The target is a bacterial plasmid stabilization protein, or possibly one domain of it.

Target sequence: MNIRLLEPAQTELDGAIEWYASQAPGLGQAFLLETLKTLKLISQFPNAWHPLSPTLRRCRLNRFPYSIIYSADESDLLVIAVAHQHRKPQYWKNRVQAR

Starting minibinder: SREARRLLLNVMLLIINNDKGDPKGYRRAIAEAVKKNPDVREEFIAVLESFADSLDDGDDSSAKSVFKELIRELRELT

Backbone model:
């Protein structure tokens, strides 16, 4: 399964890593590692996680207040957002709406 | 640096996406990426080391071994 991030999701991931790196040694790397492990779990079990809509799901990180918002089909896993739990609900919805 | 993190992410995604492992294929892709980005080589190795050390020896032992071998190979590119 091919894993891809939308650019806004990549920016959110970069920002979270930089934030945690500024808080304690190794914490940014821990966040990135947890994210990669979560993406691996999603790729193995794409339908096991909380549904948000017919096409979107959410999988929460174990140790951080973030969730992976994603869409998956038989060949592709698309990360729509790397969302902090305190962000406005569904703030990412325009990333997947019609052009 | 942000560029180094994006390179690391792309490499880690290549490893994750190759669940049966073609080590010759993704080793070659990694070597090319490091050659194109020599300024980030040491930071990349350091981050890979940190992630390899944080992996669980139980469930992640195969992935940990792959990362350790990759780190050794990247150090030999110097």
């Amino acid at each position: 399964m091919n894993i891809r991030l939308l650019e806004p999701a990549q920016t959110e991931l970069d920002g979270a890593i930089e934030w945690y790196a500024s808080q304690a040694p190794g914490l940014g790397q821990a966040f990135l590692l947890e994210t990669l492990k979560t993406l691996k779990l999603i790729s193995q079990f794409p339908n096991a996680w909380h549904p948000l809509s017919p096409t979107l799901r959410r999988c929460r990180l174990n140790r951080f207040p973030y969730s992976i918002i994603y869409s998956a089909d038989e060949s592709d896993l698309l990360v729509i957002a790397v969302a902090h739990q305190h962000r406005k609900p569904q703030y990412w919805k325009n990333r997947v709406q019609a052009r | 640096s942000r560029e180094a993190r994006r390179l690391l992410l792309n490499v880690m995604l290549l490893i994750i996406n190759n669940d049966k492992g073609d080590p010759k294929g993704y080793r070659r892709a990694i070597a090319e990426a490091v050659k194109k980005n020599p300024d980030v080589r040491e930071e990349f190795i350091a981050v890979l080391e940190s992630f390899a050390d944080s992996l669980d020896d139980g469930d992640d032992s195969s992935a940990k071994s792959v990362f350790k071998e990759l780190i050794r190979e990247l150090r030999e590119l110097t």

Every structure and binding effect described here is a model's prediction, presumably a reasonable guess, and none has been measured.

## Mutant 1: R5I and L55E

This pair ranks worse than the starting design, our first incumbent. Binder R5, in helix 1, lies against target I17 and forms a salt bridge with target E18, which isoleucine cannot do. Binder L55, in a loop, has no consistent target contact. The mutant's placement is uncertain, so the lost charge is only a possible cause.

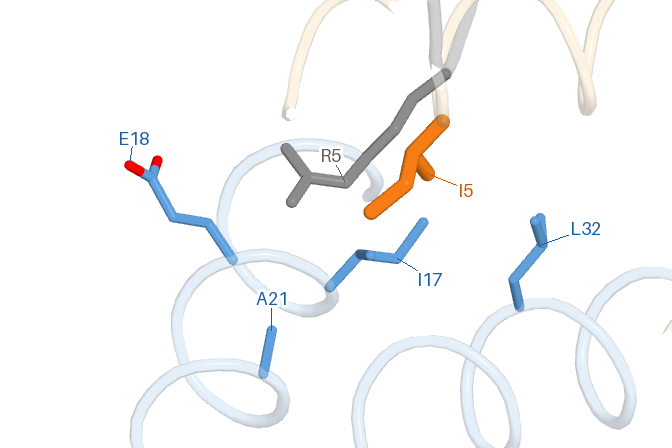
R5I near target I17, E18, A21 and L32, with the old side chain gray, the new one orange and target residues blue. The close-ups each come from a single predicted structure, whose polar contacts are dashed; some don't hold up in repeat predictions, and the text doesn't count them.

## Mutant 2: R5Q and F51A

Together, R5Q and F51A are predicted to diminish binding. Glutamine is polar but lacks the charge to pair with target E18, while alanine removes the helix 3 ring that rests on target L33. Either loss could matter, and no reliable bound structure emerges to tell them apart.

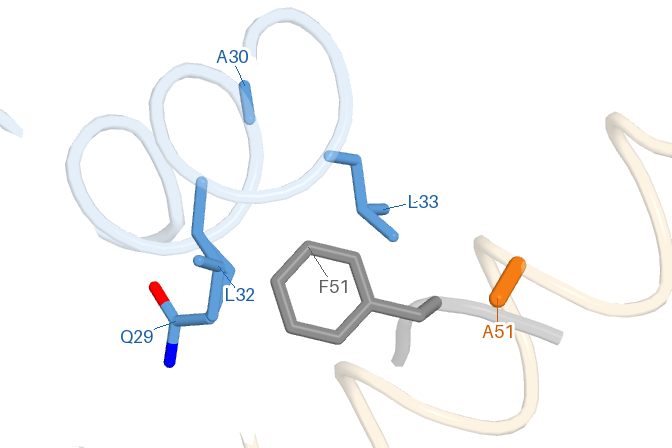
F51A near target Q29, A30, L32 and L33.

## Mutant 3: R2E and N17Y

The mutant ranks far worse. Binder R2 contacts target D14 and pairs with target E18, so glutamate probably meets repulsion there. At the other end of helix 1, bulky tyrosine replaces an asparagine nestled against target M1 and I3. The model cannot dock this sequence with confidence.

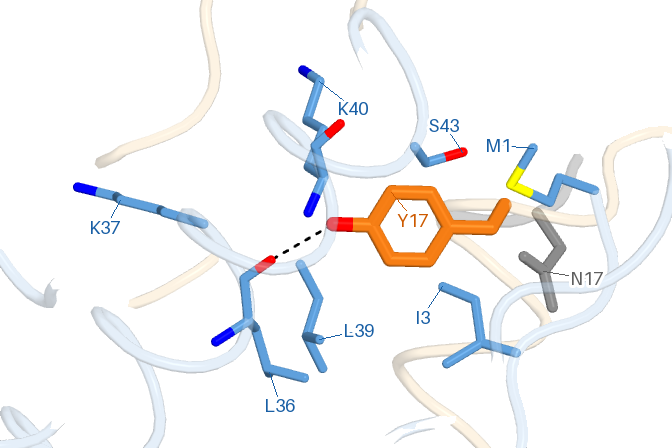
N17Y near target M1, I3, L36, K37, L39, K40 and S43.

## Mutant 4: R2E and L55F

Combining R2E with L55F is predicted to weaken binding. The charge reversal beside target D14 and E18 is again suspect, but loop position 55 also gains an aromatic ring. With the binding geometry unresolved, neither substitution can be singled out.

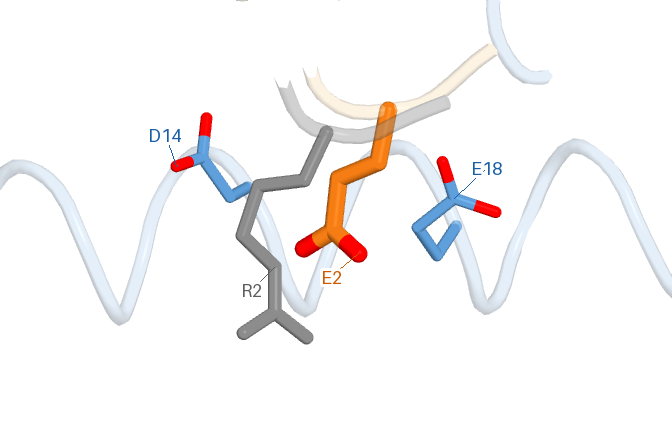
R2E near target D14 and E18.

## Mutant 5: R2V and M12D

Predicted binding falls sharply with R2V and M12D. Valine gives up the salt bridge to target E18, and aspartate puts a charge where binder M12, in helix 1, meets target L36. Burying a carboxylate against leucine is usually costly, although the placement is too uncertain to confirm that here.

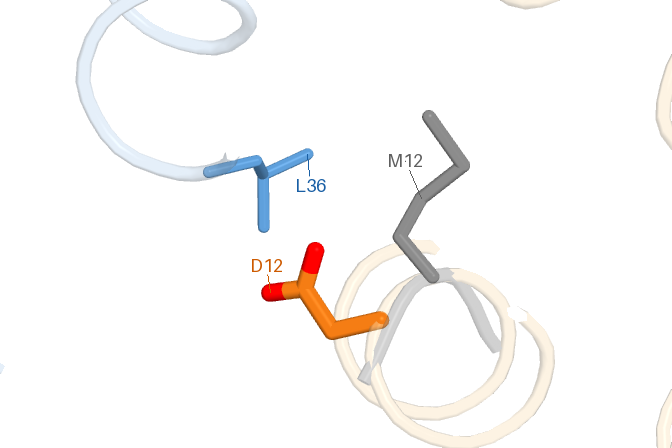
M12D near target L36, with the mutant overlaid on the earlier design's pose.

## Mutant 6: L55I and D60N

These loop substitutions rank worse than the incumbent. One shifts a side-chain branch and the other removes a negative charge. Neither original residue touches the target consistently, and the mutant has no dependable pose, so contacts leave the result unexplained.

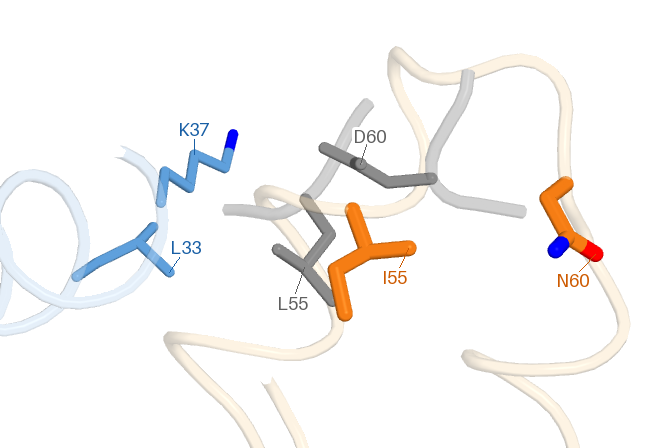
D60N and L55I with target L33 and K37, the mutant overlaid on the earlier design's pose.

## Mutant 7: R6T and L9W

This helix 1 pair ranks far worse. Binder R6 forms salt bridges with target E7 and D14 and leans on Q10, whereas threonine is short and neutral. Binder L9 sits against target L13, where tryptophan may be too large. Both explanations are tentative because the mutant is not reliably placed.

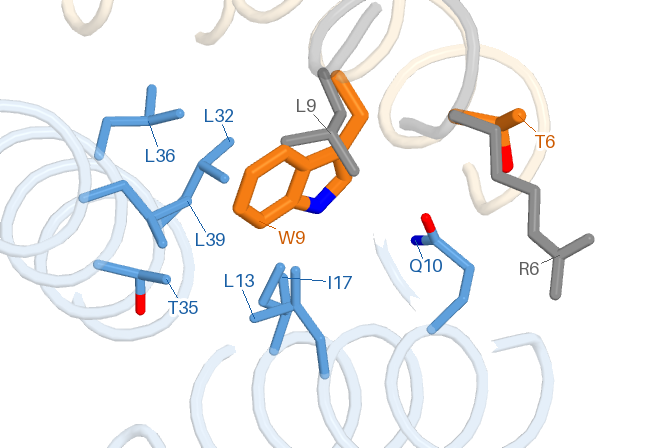
L9W and R6T near target Q10, L13, I17, L32, T35, L36 and L39.

## Mutant 8: R6E and L9E

Introducing both glutamates is predicted to diminish binding greatly, and no trustworthy pose results. Binder E6 would face the like charges of target E7 and D14, while binder E9 would bring a charge to hydrophobic target L13. Either mismatch might be enough.

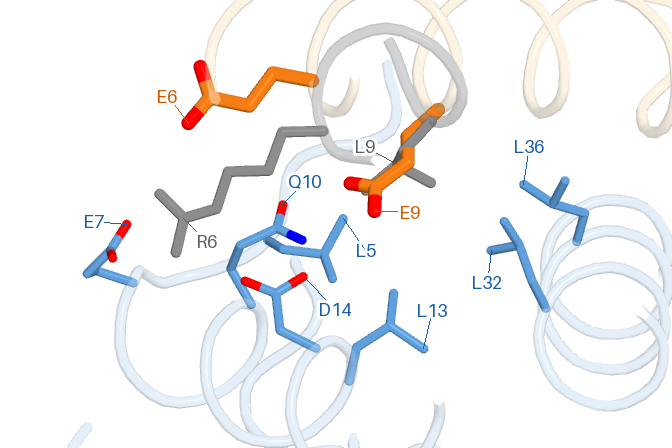
L9E and R6E near target L5, E7, Q10, L13, D14, L32 and L36, with the mutant overlaid on the earlier design's pose.

## Mutant 9: R2M and M12I

R2M with M12I is predicted to boost binding greatly, and this mutant becomes the incumbent. Binder M2 loses the salt bridge but lies along target D14 and E18. Binder I12 keeps the contact with target L36, using a less flexible hydrophobic side chain.

Elsewhere, binder L9 reaches target L32 and binder N17 hydrogen-bonds to the backbone of target I3, while binder I16 leaves target K40. Helix 1 may be seated better, though the credit cannot be divided between the substitutions.

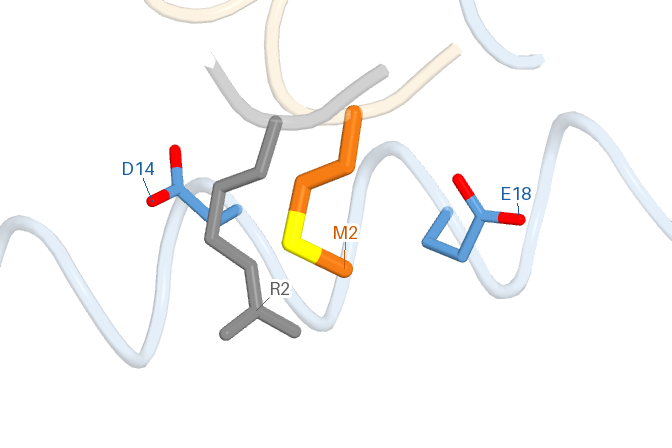
R2M near target D14 and E18.

## Mutant 10: R6K and S54K

Against the new incumbent, this pair ranks far worse and yields no convincing complex. Lysine keeps the charge at binder position 6, but lacks the broad guanidinium group that arginine offers target D14. In helix 3, binder S54 touches target K37, so a lysine there could be repelled.

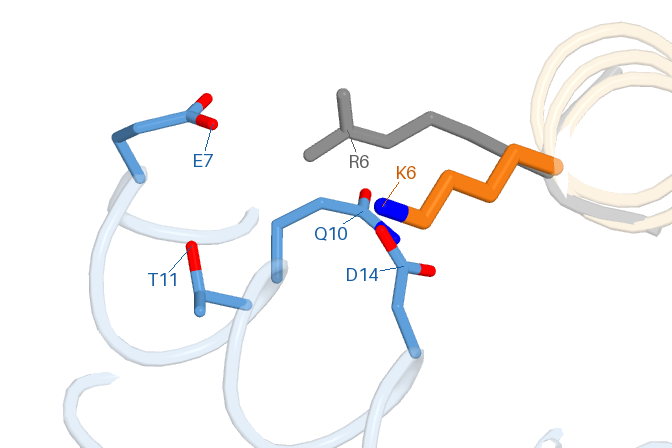
R6K near target E7, Q10, T11 and D14, with the mutant overlaid on the earlier design's pose.

## Mutant 11: M2N and R6Q

A large drop in predicted binding follows M2N and R6Q. The shorter binder N2 only grazes target D14 and E18, which methionine covers. Binder Q6 still reaches target D14, but with a hydrogen bond in place of a salt bridge. Helix 1 probably loses some of its hold on this acidic patch.

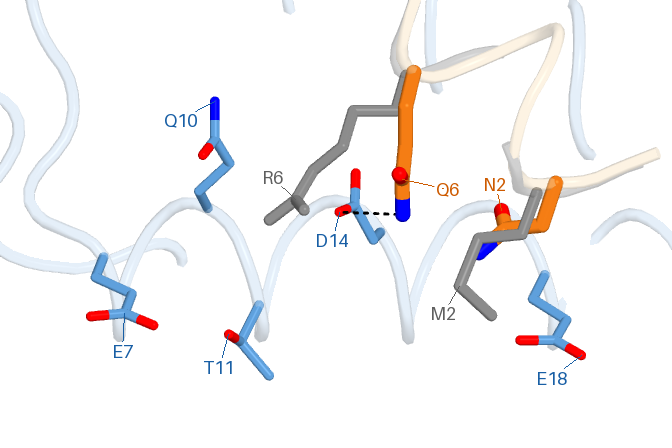
R6Q and M2N near target E7, Q10, T11, D14 and E18.

## Mutant 12: M2R and L9F

This mutant ranks better and takes over as incumbent, keeping I12. The restored binder R2 lies along target D14 and E18 and regains its salt bridge with E18. Binder F9 retains leucine's contacts with target L13, L32 and L36 and extends to L5 and L39, though binder S54 loses touch with target K37.

Phenylalanine plausibly fills a hydrophobic pocket that is less suited to tryptophan or glutamate, but the arginine may share in the gain.

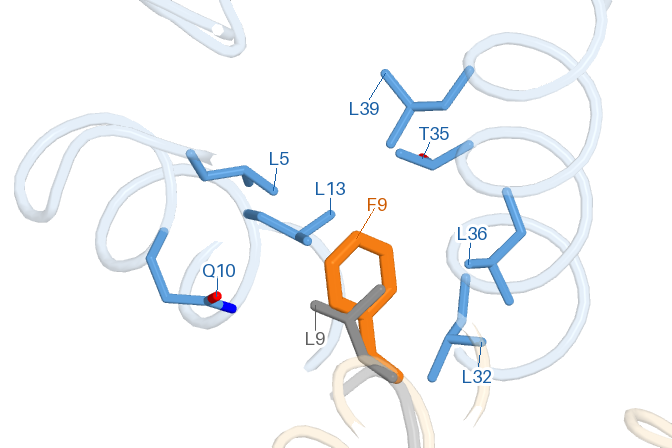
L9F near target L5, Q10, L13, L32, T35, L36 and L39.

## Mutant 13: I16M and S50D

Predicted binding is essentially unchanged by I16M and S50D, so the incumbent stays. In helix 1, binder I16 only brushes target I3, whereas methionine reaches target K40. In helix 3, binder D50 stays against target L33 and turns serine's hydrogen bond with target K37 into a salt bridge. The new contacts bring no net benefit, perhaps because exposed lysines are already well served by water.

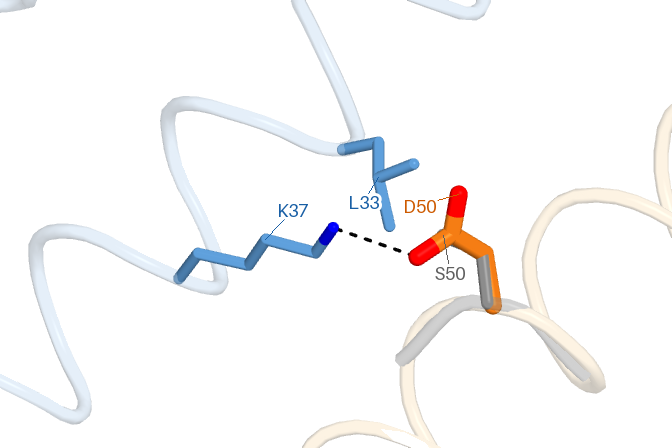
S50D near target L33 and K37.

## Mutant 14: L48A and L55Q

The pair is predicted to diminish binding substantially. Binder L55 rests on target K40 in the incumbent, and glutamine keeps that contact while adding a hydrogen bond. Neither leucine nor alanine at binder position 48 steadily touches the target, yet binder R6 loses its packing against target D14. Shrinking L48 may disturb how helix 3 supports the fold, but the interface alone does not account for so large a loss.

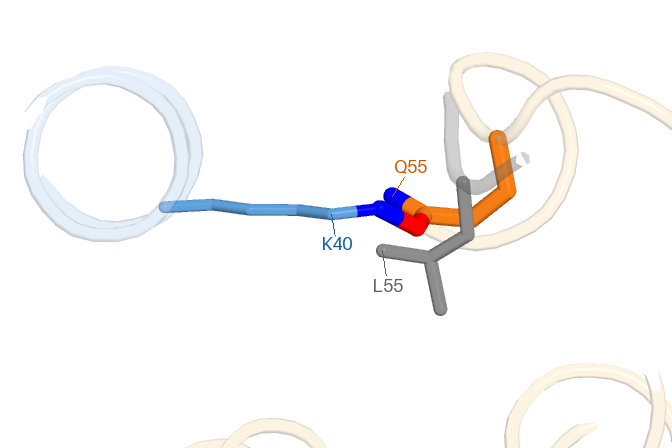
L55Q near target K40.

## Mutant 15: R2K and L55T

With R2K and L55T, the design ranks far worse. Binder K2 still touches target E18 but loses the salt bridge and the contact with D14. The smaller binder T55 hardly reaches target K40, and binder D60 loses its salt bridge to that lysine. Separate parts of the interface thus appear to loosen, even though position 2 remains positive.

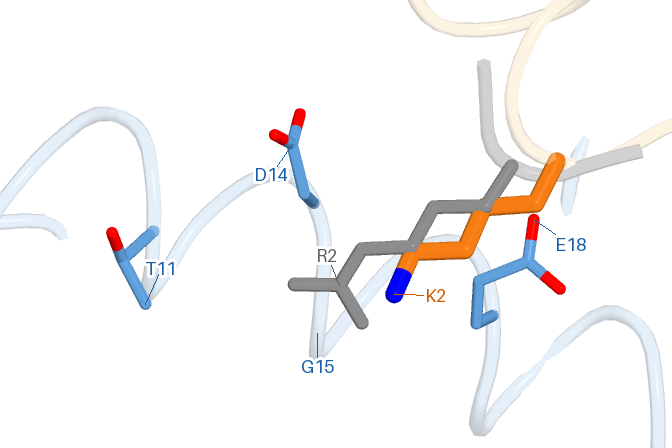
R2K near target T11, D14, G15 and E18.

## Mutant 16: I16L and A46F

I16L with A46F is predicted to boost binding, and both are carried forward. In helix 3, binder A46 scarcely reaches target Q29, while phenylalanine lies against it. Binder V47 gains a contact with target L32, and binder S54 returns to target K37. Binder L16 gives up isoleucine's faint touch on target I3.

Closer packing along helix 3 is a plausible cause, though leucine's stronger helical preference could also help.

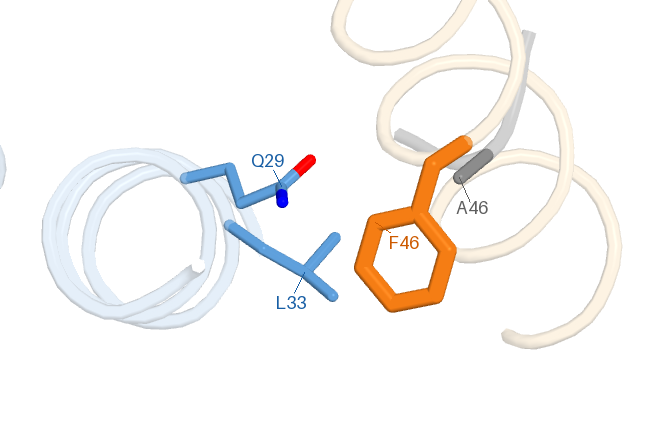
A46F near target Q29 and L33.

## What the target wants

Mutant 16 is the best design overall. It carries L9F, M12I, I16L and A46F, ranks far better than the start, and has a confidently predicted interface.

Final minibinder: SREARRLLFNVILLILNNDKGDPKGYRRAIAEAVKKNPDVREEFIFVLESFADSLDDGDDSSAKSVFKELIRELRELT

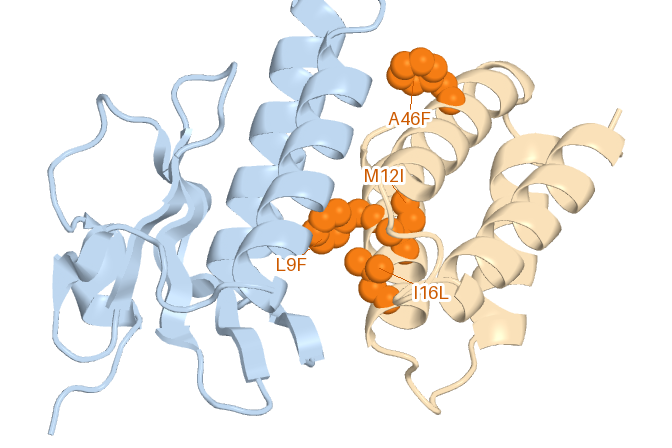
The final complex, with the target pale blue, the binder pale orange and side chains that differ from the start as orange spheres.

The predictions favor arginines on binder helix 1 facing the target's acidic patch: R6 pairs with target E7 and D14, and R2 with E18. Every mutant replacing R6 ranks far worse, while position 2 also accommodates methionine. Binder R5 adds packing against target I17.

At the center, they favor hydrophobic side chains. Binder F9 fits among target L5, L13, L32, L36 and L39, binder I12 meets target L36, and binder L13 meets target I3. Beside these, the small polar binder N17 hydrogen-bonds to the backbone of target I3.

On helix 3, binder F46, V47 and F51 provide nonpolar cover for the target helix running from Q29 to K40. In the loop, binder L55 and D60 hold target K40 through packing and opposite charge, respectively.

The predictions argue against acidic residues at binder positions 2, 6, 9 and 12, tryptophan at 9, and replacing L55 or shrinking L48 or F51. They also caution against treating lysine as equivalent to arginine, or assuming that an extra polar contact will boost predicted binding. Because every mutant carries a pair of substitutions, these single-position preferences remain inferences.